# A nanobody against a Psychrobacter DUF3168 protein

The surface this nanobody covers, on a DUF3168 domain-containing protein from Psychrobacter, runs from a lysine-bearing helix near the N-terminus, across strands with exposed tyrosines and prolines, to a second short helix.

Target: MDASKLIKSVLDPIVAGRVYPLKVPETAAAIVKGKPYIVYTPITSIDITTDDGHTGHERVPIQIDVYATTYGEANDTMKLALKQISNNIEGAAFDGRSPFPDPDLYRQTADIRIWGTIF

Starting nanobody: QVQLVESGGGLVQAGGSLRLSCTASGYGYDIIDNAWYRQAPGKERELVAAILGTDDPYYADSVKGRFTISRDNTKNTVSLQMDSLKPEDTAVYYCNAVMEKSGYFGYYEFWGQGTQVTVSS

Modelled complex:
Amino acid sequence: MDASKLIKSVLDPIVAGRVYPLKVPETAAAIVKGKPYIVYTPITSIDITTDDGHTGHERVPIQIDVYATTYGEANDTMKLALKQISNNIEGAAFDGRSPFPDPDLYRQTADIRIWGTIF
Amino acid sequence: QVQLVESGGGLVQAGGSLRLSCTASGYGYDIIDNAWYRQAPGKERELVAAILGTDDPYYADSVKGRFTISRDNTKNTVSLQMDSLKPEDTAVYYCNAVMEKSGYFGYYEFWGQGTQVTVSS
């Protein structure tokens, strides 16, 4: 499964499908601000060799950002996001999370690594 | 290549109804969001209605209660049911889709060519 579709499909149920790669589209930007939403961003693509050589899969590092109107909502949504990833993506690894300053919203960021295909 | 094909526009008397339809085609793309915009002559394009992900629909105040947006994901089709039409609804209506391409990080935004809706008094 490609990495972008995999992460979106796993996270969609948390925020009614308000899960976007890279950035929120202009059409959606004003509408989503009153509701929690998630943005995910690939950091780099690293080809990892296993015991049987080239596997055809990549270990994809992804930054997960949750935005919400309150700190508690952002924190709780991120907890759910990481739980969904852990429960539904085999071999997912978590590198940390923290709040991140944003002028208008509360933001939580987390770094993960998943197995997937990226083009 | 993604193509959005709109239909259902036309001339209608005030108080009447029209149903706009927009079908997206494009191998390897999945719809994230749908919207309808409109533009009257000499005015800026304005958002009329939208479905973001699986959330409840959004409507501009000027059309709330009269227009209904719906989506059929099995046919990649979004529709706008327009009831109780008024002359001020006269505009070119544009379909908008935000789509994800398989294997790529990012979204792509596409627009239809527009369909004319004219409401006579």

No binder here has been made or tested; structures and binding effects alike are computed. Numbering is sequential along each chain, not by an antibody scheme. Each step mutates the best binder so far, called the template.

## Across the three CDR loops

How do I32Q, D33Y, T54Y and D55Y together affect the binder? In CDR1, Ile32 rests on the target's Lys8 and Tyr20, and Asp33 hydrogen-bonds to Tyr20. In CDR2, Thr54 and Asp55 bond to the target's Ala16 backbone, and Asp55 pairs with Arg18 and Lys35. The variant probably falls far below the template. No reliable pose emerges, and the blame cannot be divided.

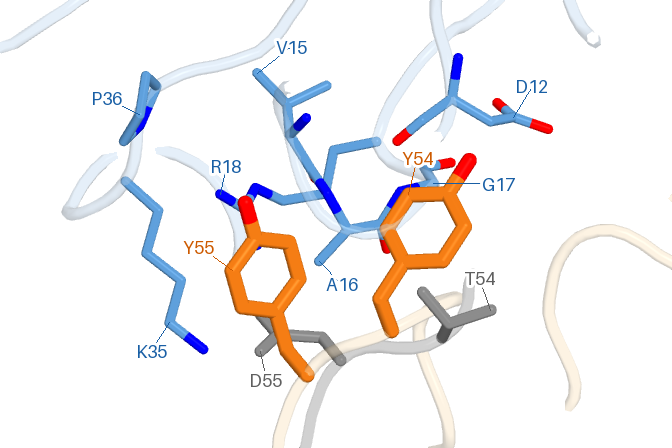
D55Y and T54Y laid onto the template's pose near Ala16, Arg18 and Lys35, with old side chains gray, new ones orange and target residues blue. Only one of the repeated predictions is pictured each time, with dashes for its possible hydrogen bonds; the description keeps to bonds found in a majority of the models.

What are D30E, L52F, Y104T and F105M likely to do to binding? Asp30 pairs with the target's Lys5, and Leu52 touches Ala28 and Ile31. In CDR3, Tyr104 meets the target's Phe119, while Phe105 nestles among Leu22, Tyr40, Pro42 and Ile62. They likely diminish it sharply. The complex becomes uncertain, perhaps because two aromatic contacts go at once.

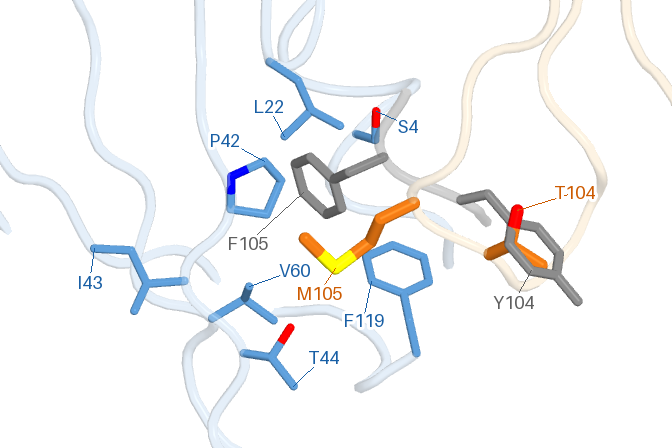
F105M and Y104T near the target's Leu22, Pro42 and Phe119.

Does a variant with L52F, G103H, F105W and E109T gain or lose affinity? Besides Leu52 and Phe105, this replaces Gly103, whose backbone bonds to the target's Asp2 and Phe119, and Glu109, which grazes Thr27. It is predicted to lose a great deal. Added bulk may crowd the interface, though no dependable pose shows where.

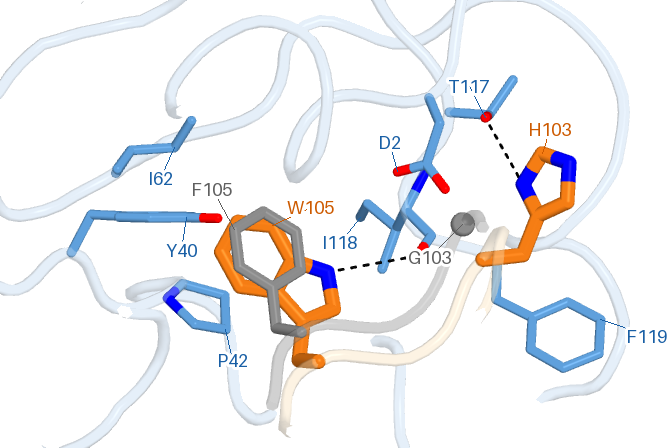
F105W and G103H near the target's Asp2, Tyr40 and Phe119.

How does I32D fare alone, putting a carboxylate where isoleucine lies against the target's Lys8 and Tyr20? It probably underperforms the template badly, with no convincing pose. A nearby lysine might seem to invite an acid, but the position apparently needs nonpolar packing against the tyrosine ring and the lysine's carbon chain.

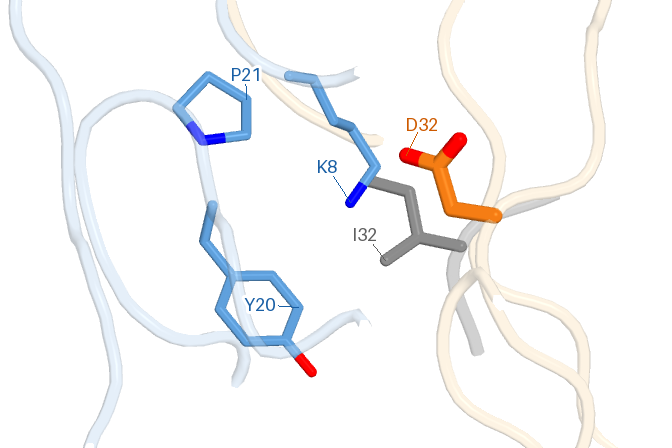
I32D beside the target's Lys8, Tyr20 and Pro21.

What should S102I, G103E, F105D and Y107F do to binding? Along with Gly103 and Phe105, they replace Ser102, which hydrogen-bonds to the target's Lys5, and Tyr107, which lies along Lys23, Val24 and Pro25. They likely weaken it greatly. The pose is unresolved; a charge in Phe105's greasy niche is one plausible cause.

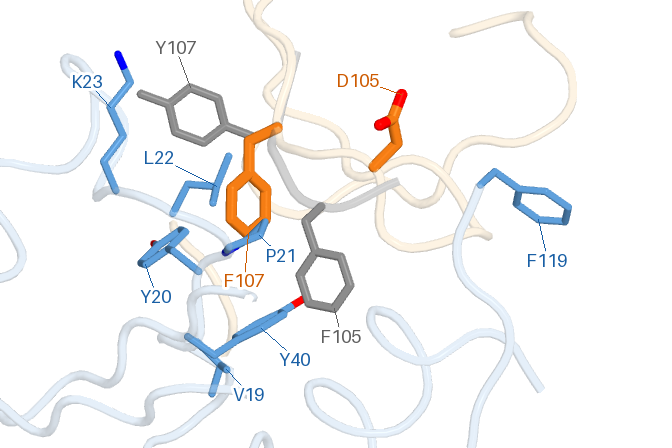
F105D and Y107F laid onto the template's pose near the target's Leu22, Lys23 and Tyr40.

Is affinity gained or lost with G53N, E100D, S102N and F105L? Gly53 skims the target's Ala16 and Gly17, Glu100 sits near the like-charged Asp2, and Ser102 and Phe105 hold Lys5 and the nonpolar niche. A large loss is predicted. With no trustworthy pose, contacts cannot explain it, and the starting design remains the template.

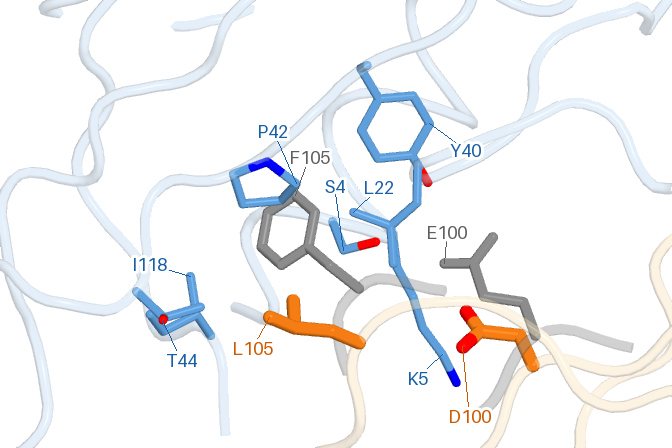
F105L and E100D near the target's Ser4, Lys5, Tyr40 and Pro42.

## The loops around the target's Ala16 and Pro25

How does T54Y alone affect the binder, given that Thr54 hydrogen-bonds to the target's Ala16 backbone? It probably outperforms the template, and is carried forward. Tyr54 keeps the backbone-to-backbone bond, spreads over Asp12, Ala16 and Gly17, and bonds to Asp12's backbone. Small residues leave this patch open, which may suit a flat ring. The first step's result, then, probably depended on its other mutations.

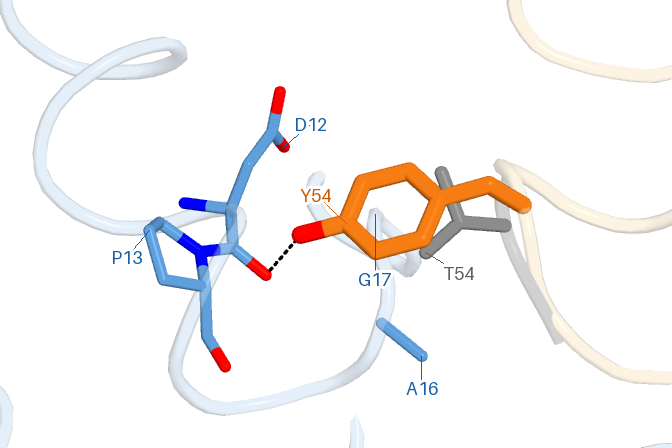
T54Y beside the target's Asp12, Pro13, Ala16 and Gly17.

What is Y107W likely to do, where Tyr107 now covers the target's Pro21, Lys23, Val24 and Pro25? It likely enhances binding, and joins the template. Trp107 gives up Val24, keeps the other packing and hydrogen-bonds to Lys23's backbone. Its broader ring may fit the prolines better while offering an NH donor.

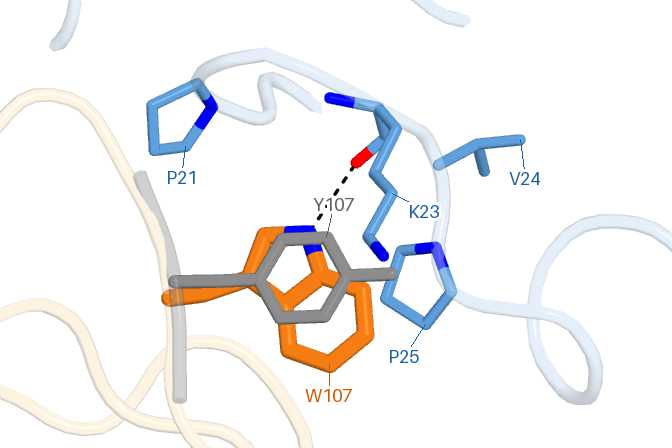
Y107W beside the target's Pro21, Lys23, Val24 and Pro25.

## The N-terminal helix and its neighbors

Do D55G, S102R, F105W and G106A raise or lower affinity? Asp55 pairs with the target's Arg18 and Lys35, Ser102 bonds to Lys5, Phe105 fills its niche, and Gly106 brushes Pro21 and Leu22. Predicted affinity drops steeply, and no pose is credible. Removing salt bridges and bringing arginine toward a lysine could both contribute.

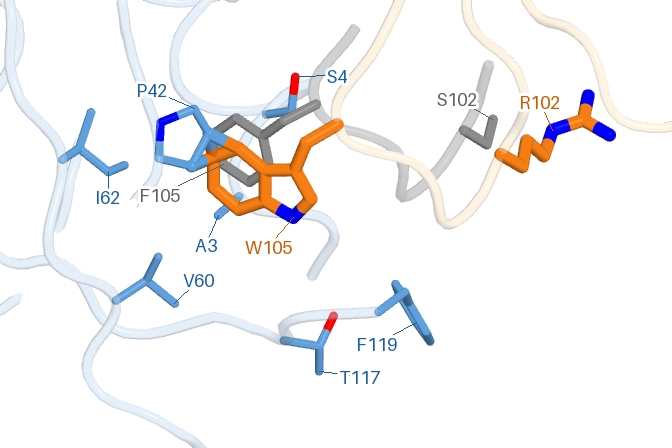
F105W and S102R near the target's Ser4, Pro42 and Phe119.

How does S102D compare, replacing the serine that hydrogen-bonds to the target's Lys5? It probably matches the template, which stays unchanged. Asp102 forms a salt bridge with Lys5 but also lies near the target's Asp2, so attraction and repulsion may cancel.

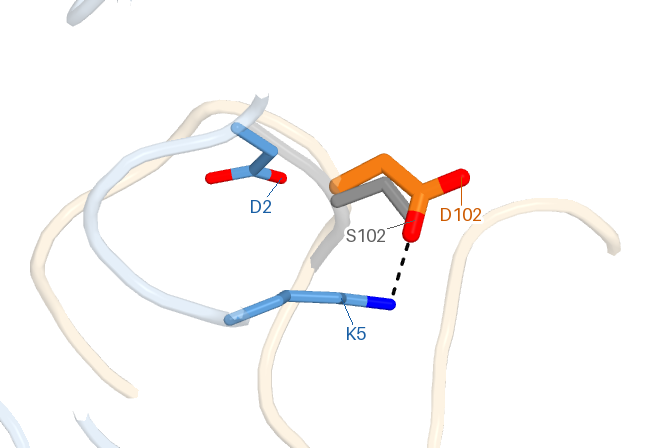
S102D with the target's Asp2 and Lys5.

What might F105Y do to binding, adding a hydroxyl to the ring that contacts the target's Ala3, Ser4, Leu22, Tyr40, Pro42 and Ile62? It likely diminishes it. Tyr105 keeps only Leu22 and Pro42. The binder's Glu100 gains a bond to Tyr40, but Ser102 loses its bond to Lys5 and Gly103 its bond to Phe119. In this template, the hydroxyl seems to unsettle the loop.

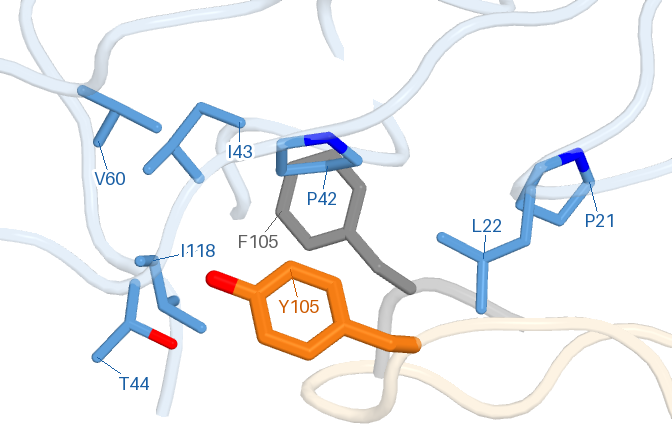
F105Y near the target's Leu22, Pro42 and Val60.

Does I32L gain or lose affinity, swapping the isoleucine on the target's Lys8 and Tyr20 for its isomer? It is predicted to lose. Leu32 keeps Lys8 but leaves Tyr20, and the binder's Tyr54 drops its bond to Asp12. Shape evidently matters here as well as greasiness.

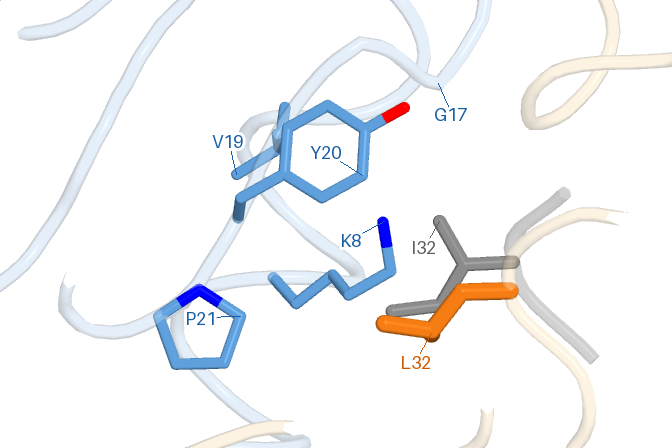
I32L near the target's Lys8, Tyr20 and Pro21.

## The strands and the short helix

How do L52P, G53D, D55S and F105M affect the binder? Leu52 now touches the target's Arg18, Ala28, Ile31 and Val32, Gly53 borders Ala16, Asp55 holds its salt bridges, and Phe105 its niche. The variant probably trails the template by far, with no settled pose. Proline and the loss of glycine may distort CDR2, though neither is tested alone.

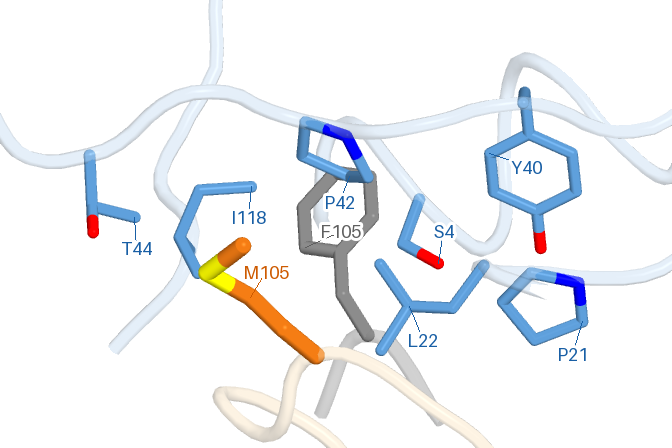
F105M near the target's Leu22, Tyr40 and Pro42.

What are N34M, L52T, S102D and F105Y likely to do together? Asn34 has no steady target contact, Leu52 leans on the short helix, Ser102 bonds to the target's Lys5, and Phe105 occupies the niche. They likely enhance binding, and all enter the template.

Thr52 bonds to the target's Ala16 backbone and touches Gly17 and Ile31, while the binder's Tyr54 loses its backbone bond there. Asp102 pairs with Lys5, Tyr105 rests on Ser4 and Pro42, and Met34 makes no lasting contact. Since S102D alone is predicted to be neutral and F105Y harmful, the gain presumably comes from the other mutations or from the combination.

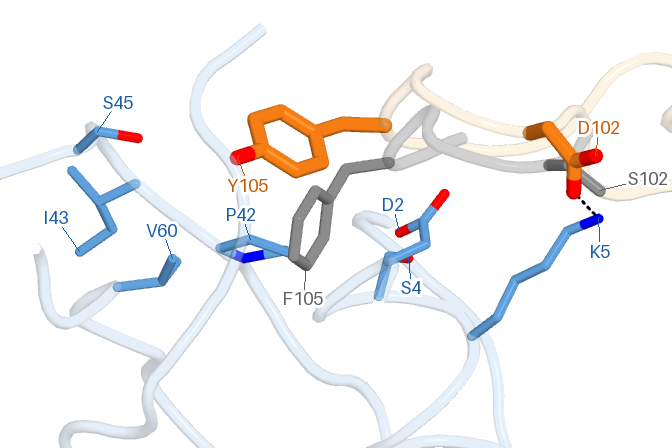
F105Y and S102D near the target's Asp2, Ser4, Lys5 and Pro42.

Does Y104S gain or lose affinity, now that Tyr104 only grazes the target's Asp2? Neither; predicted affinity is about conserved, and the template stands. Ser104 just brushes Phe119, suggesting that the ring contributes little in this pose.

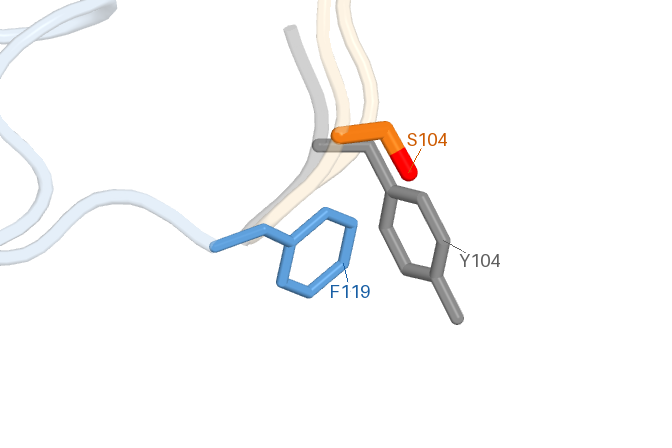
Y104S beside the target's Phe119.

How do D30S, I32K, D33T and V98Y affect the binder? Asp30 pairs with the target's Lys5, Ile32 lies on Lys8, Tyr20 and Pro21, Asp33 bonds to Tyr20, and Val98 touches Pro25. The variant probably does far worse than the template, and has no reliable pose. Losing two acids and placing lysine beside Lys8 plausibly works against this basic patch.

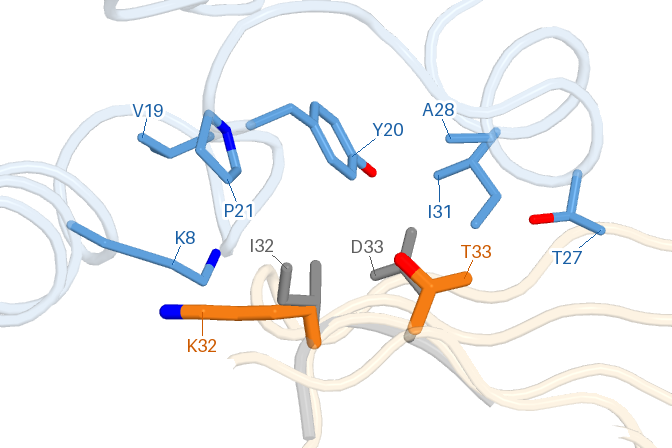
D33T and I32K laid onto the template's pose near the target's Lys8, Tyr20 and Ile31.

## The whole interface

The best design carries N34M, L52T, T54Y, S102D, F105Y and Y107W. Its modelled interface is confident, and it is predicted to bind far better than the start.

Final nanobody: QVQLVESGGGLVQAGGSLRLSCTASGYGYDIIDMAWYRQAPGKERELVAAITGYDDPYYADSVKGRFTISRDNTKNTVSLQMDSLKPEDTAVYYCNAVMEKDGYYGWYEFWGQGTQVTVSS

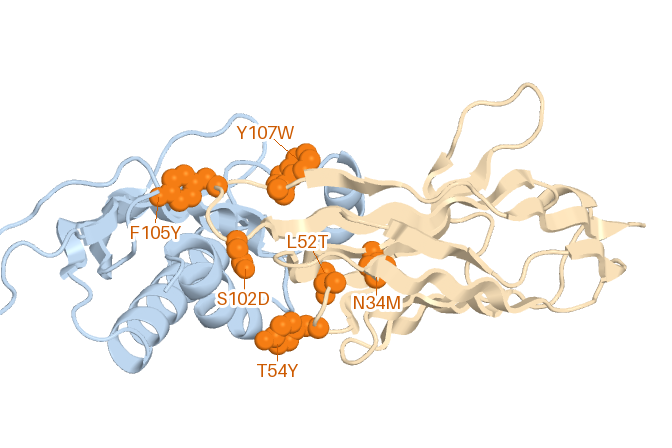
The final complex, with the target pale blue, the binder pale orange and side chains that differ from the start as orange spheres.

The predictions favor isoleucine at binder position 32, against the target's Tyr20, tyrosine at 54 over Ala16 and Gly17, and tryptophan at 107 along Pro21 to Pro25. Position 105 holds an aromatic ring near Pro42: phenylalanine, or tyrosine when accompanied by the mutations at 34, 52 and 102.

Acids surround this packing, though their individual worth is mostly untested. Asp30 and Asp102 meet the target's Lys5, Asp33 bonds to Tyr20, Glu100 bonds to Ser4 and Tyr40, and Asp56 takes over from Asp55 at Arg18 and Lys35. Position 104 tolerates a small side chain.

The predictions argue against charge or even leucine at 32, against F105Y on its own, and for caution in replacing several contact residues at once.